Antibody mutations against a Bacillota DUF6504 protein

The binder covered a surface of strands and short loops on the target, a DUF6504 domain-containing protein from a Bacillota bacterium. It was an antibody Fv, with heavy (HC) and light (LC) chains each numbered sequentially. All structures and changes in binding were predicted, and none was measured. Each candidate was built on, and compared with, the best design so far, called the incumbent.

Target: MTHRVNAPIRVICRGKQPVAFSWGGRLYTIVQVIDSWKEMGEWWEKAPEITVYQVMTDDQGLYELHYQAVGRWILYKIYD

Starting design: VH: EVQLLESGGGVVQPGGSLRLSCAASGFTFSNYLMNWVRQAPGRGLEWVSAIFAGGRSTYYADSVKGRFTISRDNSKNTLYLQMNSLRAEDTAVYYCAKEARLPVNKILWPEIAYWGQGTLVTVSS VL: DIVMTQSPLSLPVTPGEPASISCRSSQSLLIEEGINLLDWYLQKPGQSPQLLIYLASYRYSGVPDRFSGSGSGTDFTLKISRVEAEDVGVYYCMQGYSDSDTFGQGTRLEIK

Candidate 1. Lysines replaced LC Ile31, which grazed target Ile12 and Cys13, and LC Glu33, which rested on Ile12. Arginine replaced LC Tyr97, which brushed target Gly15. With these mutations, recognition was predicted to deteriorate. No reliable pose emerged. Added positive charge may have suited a surface bearing target Arg14 and Lys16 poorly, but no mutation was tested alone.

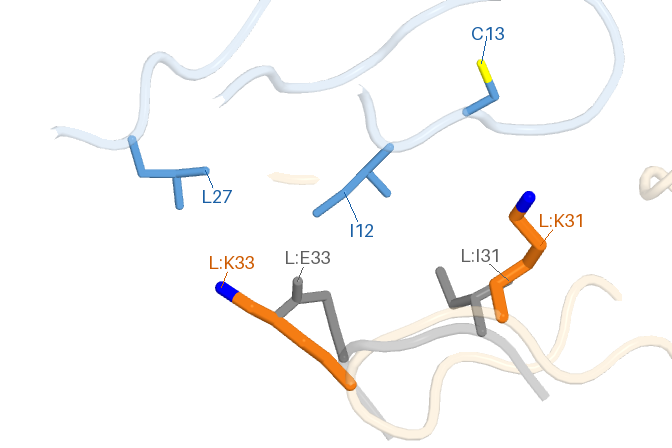
Lysines in place of LC Glu33 and Ile31 near target Ile12, Cys13 and Leu27, with old side chains gray, new ones orange and target residues blue. The close-ups each come from a single predicted structure, whose polar contacts are dashed; some don't hold up in repeat predictions, and the text doesn't count them.

Candidate 2. Tryptophan went in place of LC Leu55, a CDR-L2 residue that just reached target Arg14. As modelled, this was a loss for binding. The indole lay against Arg14, ordinarily a favorable pairing, so the contacts did not explain the result.

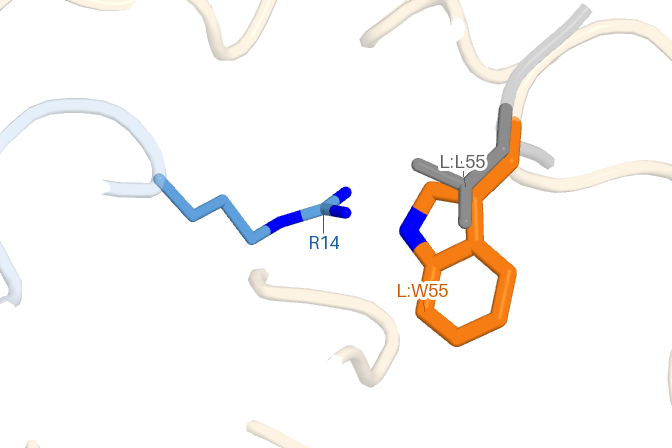
Tryptophan in place of LC Leu55, beside target Arg14.

Candidate 3. Threonine replaced HC Leu33, which lay against target Lys16 and Gln17. Valine replaced HC Phe52, which touched those residues and also Val33, Ser36 and Tyr53. In the model, the pair rendered the binder far less sticky. The complex could not be placed with confidence. The smaller side chains probably left the middle of the interface underfilled.

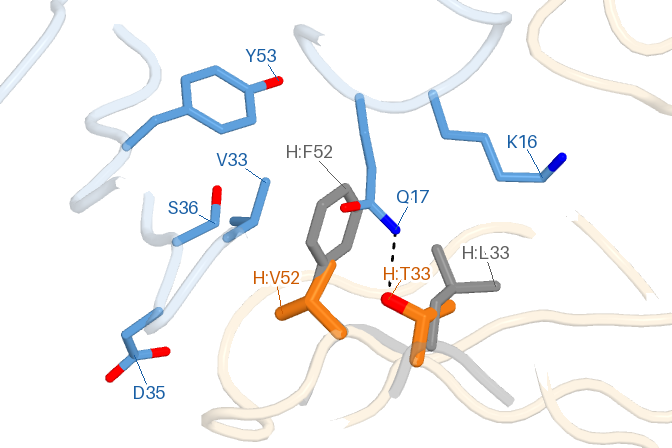
Valine in place of HC Phe52 and threonine in place of HC Leu33, with target Lys16, Gln17, Val33, Asp35, Ser36 and Tyr53.

Candidate 4. Aspartate went in place of HC Ala50, which sat against target Lys16. The predicted complex was looser than the incumbent's. Asp50 formed a salt bridge with Lys16, but LC Asp101 lost its own, and HC Leu33 lost contact with that lysine. The new acid apparently competed with existing partners.

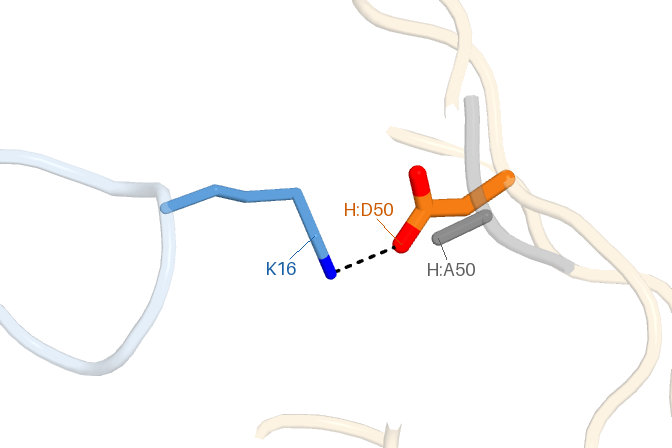
Aspartate in place of HC Ala50, beside target Lys16.

Candidate 5. Valine replaced HC Arg101, which lay on target Val31 and hydrogen-bonded to its backbone. Isoleucine replaced LC Leu55, at the fringe of target Arg14, and arginine replaced LC Asp101, a salt-bridge partner of target Lys16. The predicted outcome was a gain of affinity, and this became the incumbent.

Neither Val101 nor Ile55 held a steady contact, and LC Arg101 brought like charge near Arg14. Elsewhere, HC Ser57 gained hydrogen bonds to target Ser36, and the HC Lys106 backbone gained one to target Thr29, while HC Leu33 and Ala50 lost contacts. This resettling may have helped, but no single mutation could be credited.

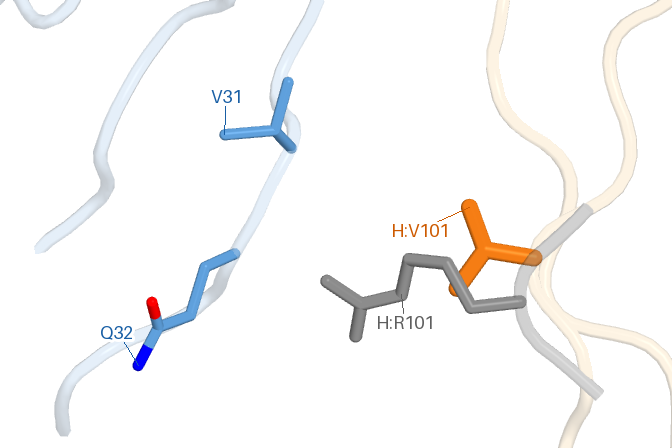
Valine in place of HC Arg101, near target Val31 and Gln32.

Candidate 6. Tyrosine went in place of HC Trp109, which spanned target Ile12, Arg14 and Val19 from CDR-H3. The computed verdict was greatly reduced binding. Tyrosine kept only the Val19 contact, suggesting that this largely nonpolar patch needed the broader indole.

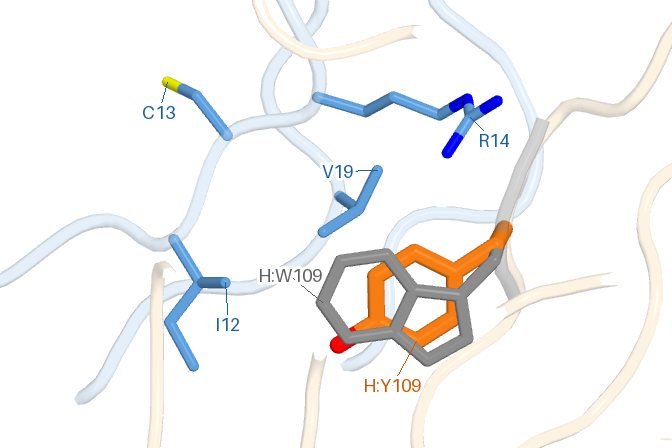
Tyrosine in place of HC Trp109, with target Ile12, Cys13, Arg14 and Val19.

Candidate 7. Histidine replaced HC Tyr59, which flanked target Lys16, and leucine replaced HC Ile107, which nestled against target Ile12, Val19 and Ala20. With both made, recognition was expected to deteriorate sharply. His59 only grazed Lys16, Leu107 retained just Ile12, and HC Ser57 lost the hydrogen bonds it had gained, despite some new contacts elsewhere. The smaller ring, the shifted branch point or both may have spoiled the fit.

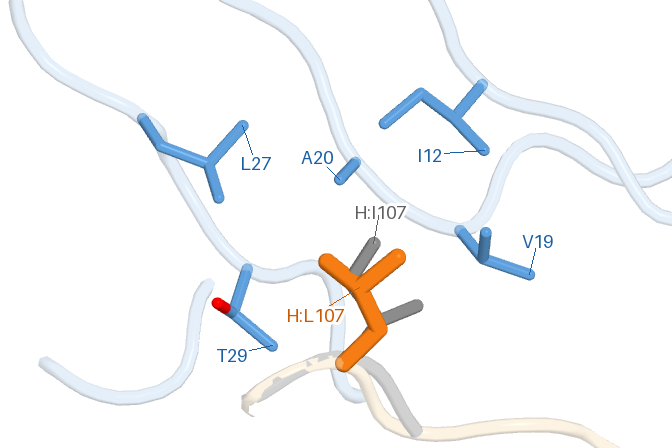
Leucine in place of HC Ile107, with target Ile12, Val19, Ala20, Leu27 and Thr29.

Candidate 8. Proline replaced HC Phe52, the ring between target Lys16, Gln17, Val33, Ser36 and Tyr53. Phenylalanine replaced HC Tyr59, beside Lys16, and arginine replaced LC Gly96, whose backbone hydrogen-bonded to that of target Gly15. As modelled, these were a large loss for binding. No dependable pose was found. Losing Phe52 was a plausible cause, as in candidate 3, although arginine could also have crowded the close backbone contact.

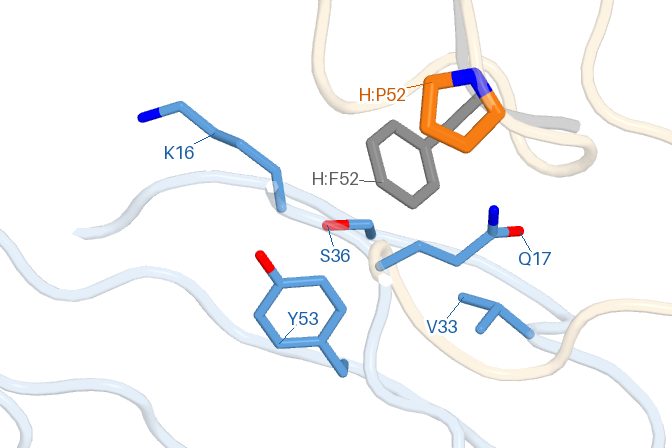
Proline in place of HC Phe52, overlaid on the earlier design's pose, with target Lys16, Gln17, Val33, Ser36 and Tyr53.

Candidate 9. Phenylalanine went in place of HC Arg56, which formed a salt bridge with target Asp35 and lay along Trp37. In the model, this left the binder much less sticky. The ring touched Asp35 but no longer Trp37. Arginine had probably suited the site by offering charge to the acid and a long flank to the indole.

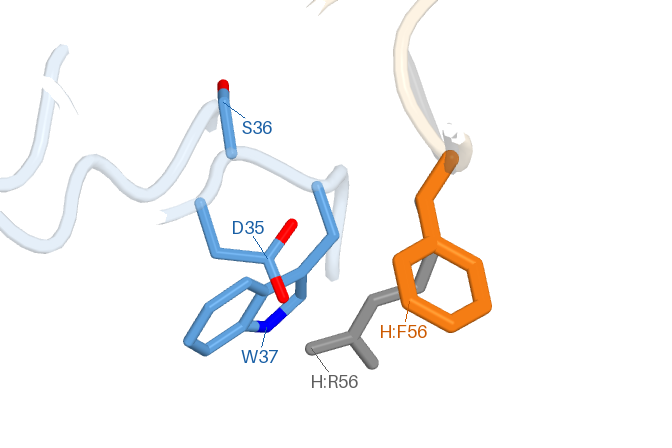
Phenylalanine in place of HC Arg56, with target Asp35, Ser36 and Trp37.

Candidate 10. Tyrosine replaced HC Asn31, which touched and hydrogen-bonded to target Gln32, while phenylalanine again replaced HC Arg56, the partner of target Asp35 and Trp37. The predicted complex was far looser than the incumbent's. Tyr31 touched Gln32 without the hydrogen bond, and Phe56 touched only Asp35. Hydrogen bonds from HC Glu99 to target Gln17 and from LC Gly96 to target Gly15 also disappeared. Phe56 alone had been costly, so the effect of Tyr31 remained unclear.

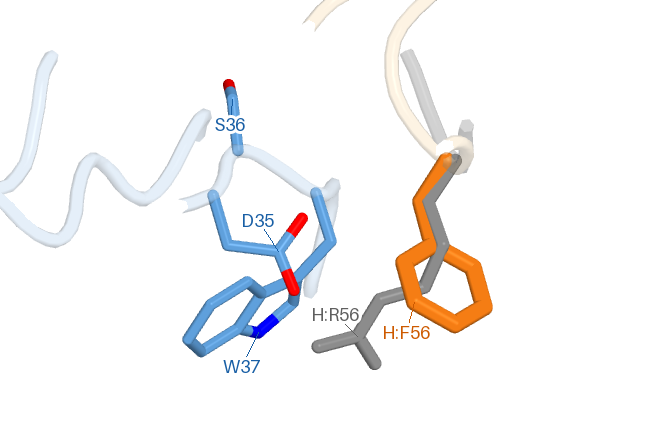
Phenylalanine in place of HC Arg56 in candidate 10, with target Asp35, Ser36 and Trp37.

Candidate 11. Arginine returned in place of HC Val101, which had no lasting contact, and isoleucine replaced HC Glu111, by then salt-bridged to target Arg14. The prediction was a gain of affinity, making this the incumbent. HC Arg101 hydrogen-bonded to the target Val31 backbone and lay against Val31 and Gln32, while Ile111 rested on Arg14. The restored bond, nonpolar contact with the stem of Arg14, or both could have been responsible.

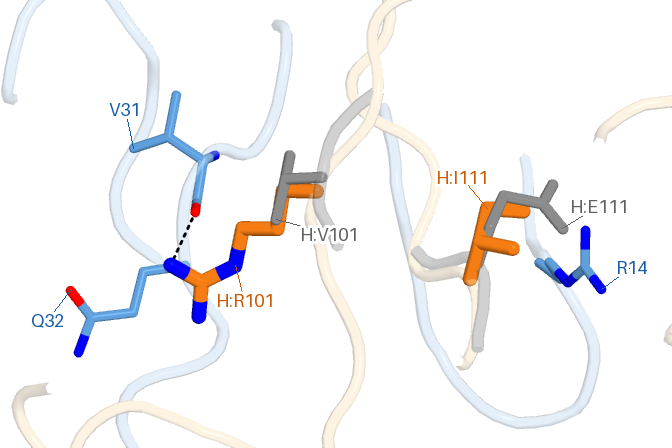
Arginine in place of HC Val101 and isoleucine in place of HC Glu111, with target Arg14, Val31 and Gln32.

Candidate 12. Histidine replaced HC Gly54, which skimmed target Ile34 and Asp35, and glutamate replaced HC Ile111, which rested on target Arg14. The computed verdict was sharply reduced binding. His54 touched Asp35 and hydrogen-bonded to the target Ser36 backbone, and Glu111 regained its salt bridge. However, HC Phe52, Ser57 and Arg101 each lost contact area. Histidine may have wedged CDR-H2 out of position, or Ile111 may have been missed.

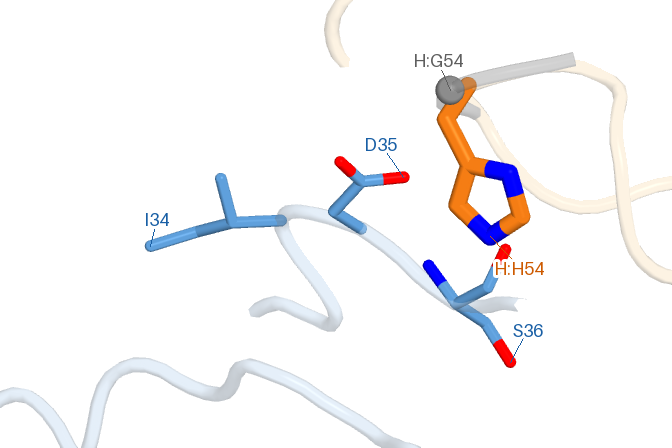
Histidine in place of HC Gly54, with target Ile34, Asp35 and Ser36.

Candidate 13. Aspartate returned in place of LC Arg101, whose positive charge sat near target Arg14. With this mutation, recognition was predicted to improve, and the candidate became the incumbent. Asp101 only brushed target Lys16. LC Asp99 traded its salt bridge with Lys16 for hydrogen bonds involving backbone atoms, and HC Leu33 regained contact with that lysine. Relief of charge repulsion was the likeliest reason.

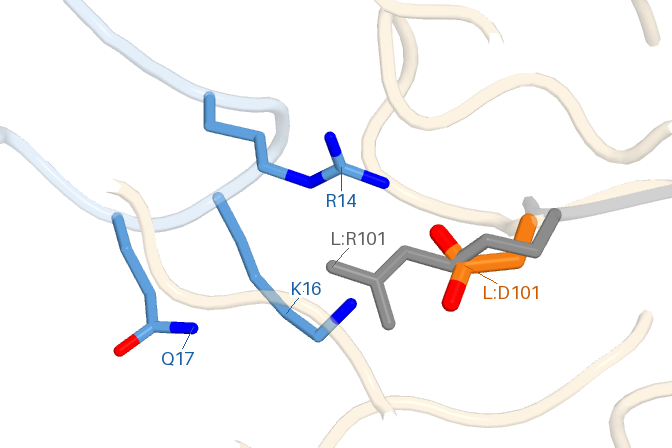
Aspartate in place of LC Arg101, with target Arg14, Lys16 and Gln17.

Candidate 14. Glutamate replaced LC Asp39, a salt-bridge partner of target Arg14, and phenylalanine replaced LC Tyr97, at the edge of target Gly15. As modelled, the pair made little difference to binding, and the incumbent stayed. Both contacts persisted, suggesting that neither the acid's length nor the tyrosine hydroxyl mattered much.

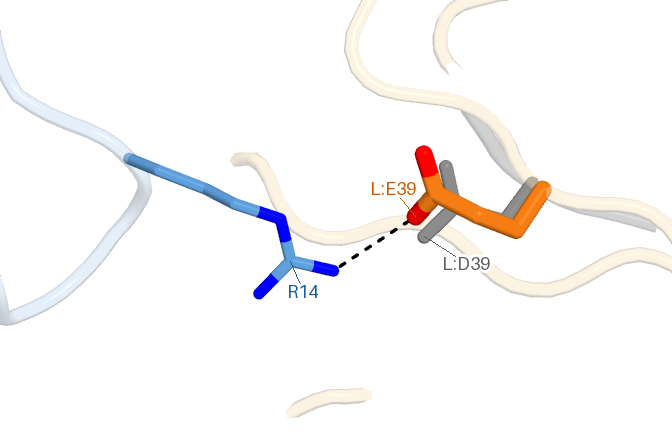
Glutamate in place of LC Asp39, beside target Arg14.

Candidate 15. Lysine went in place of HC Arg101, which lay against target Val31 and Gln32 and hydrogen-bonded to the Val31 backbone. In the model, the binder was about as sticky as before, and the incumbent stayed. Lysine lost the close packing but kept the hydrogen bond, so a long donor side chain appeared sufficient.

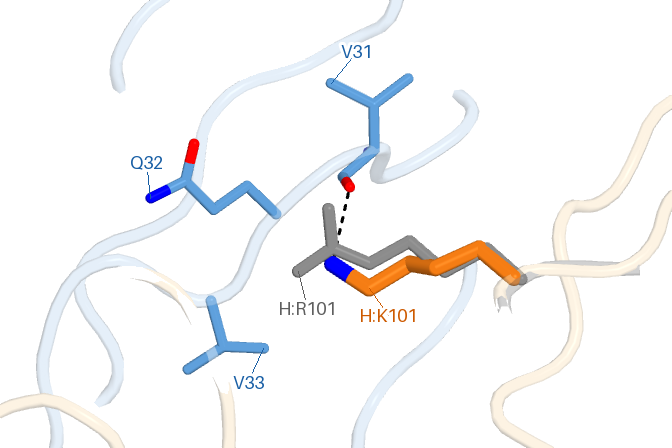
Lysine in place of HC Arg101, with target Val31, Gln32 and Val33.

Candidate 13 was the best overall, with a confidently modelled interface and far better predicted binding than the start. It differed from the start only by isoleucines in place of HC Glu111 and LC Leu55, neither of which was tested alone.

Final design: VH: EVQLLESGGGVVQPGGSLRLSCAASGFTFSNYLMNWVRQAPGRGLEWVSAIFAGGRSTYYADSVKGRFTISRDNSKNTLYLQMNSLRAEDTAVYYCAKEARLPVNKILWPIIAYWGQGTLVTVSS VL: DIVMTQSPLSLPVTPGEPASISCRSSQSLLIEEGINLLDWYLQKPGQSPQLLIYIASYRYSGVPDRFSGSGSGTDFTLKISRVEAEDVGVYYCMQGYSDSDTFGQGTRLEIK

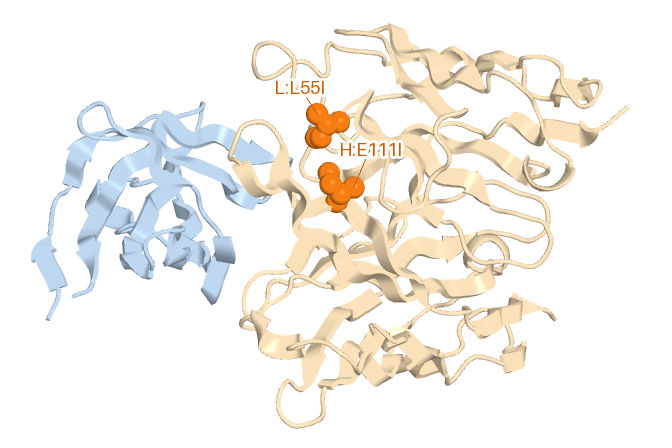
The final complex, with the target pale blue, the binder pale orange and side chains that differ from the start as orange spheres.

The predictions favored tryptophan at HC 109 across target Ile12, Arg14 and Val19, and arginine at HC 56 against target Asp35 and Trp37. From combined mutations, they less directly favored the HC Phe52 ring at the center, HC Ile107 on the nonpolar patch, HC Tyr59 beside target Lys16, and isoleucine at HC 111 against Arg14. Arginine or lysine served at HC 101 as a donor to the target Val31 backbone. The target's basic Arg14 and Lys16 were well met by either acid at LC 39 and by aspartate rather than arginine at LC 101.

The predictions disfavored shrinking the central hydrophobic side chains, adding positive charge near Arg14, and placing a competing acid at HC 50. Bulk at LC 55, and possibly at HC 54, also fared poorly despite making new contacts.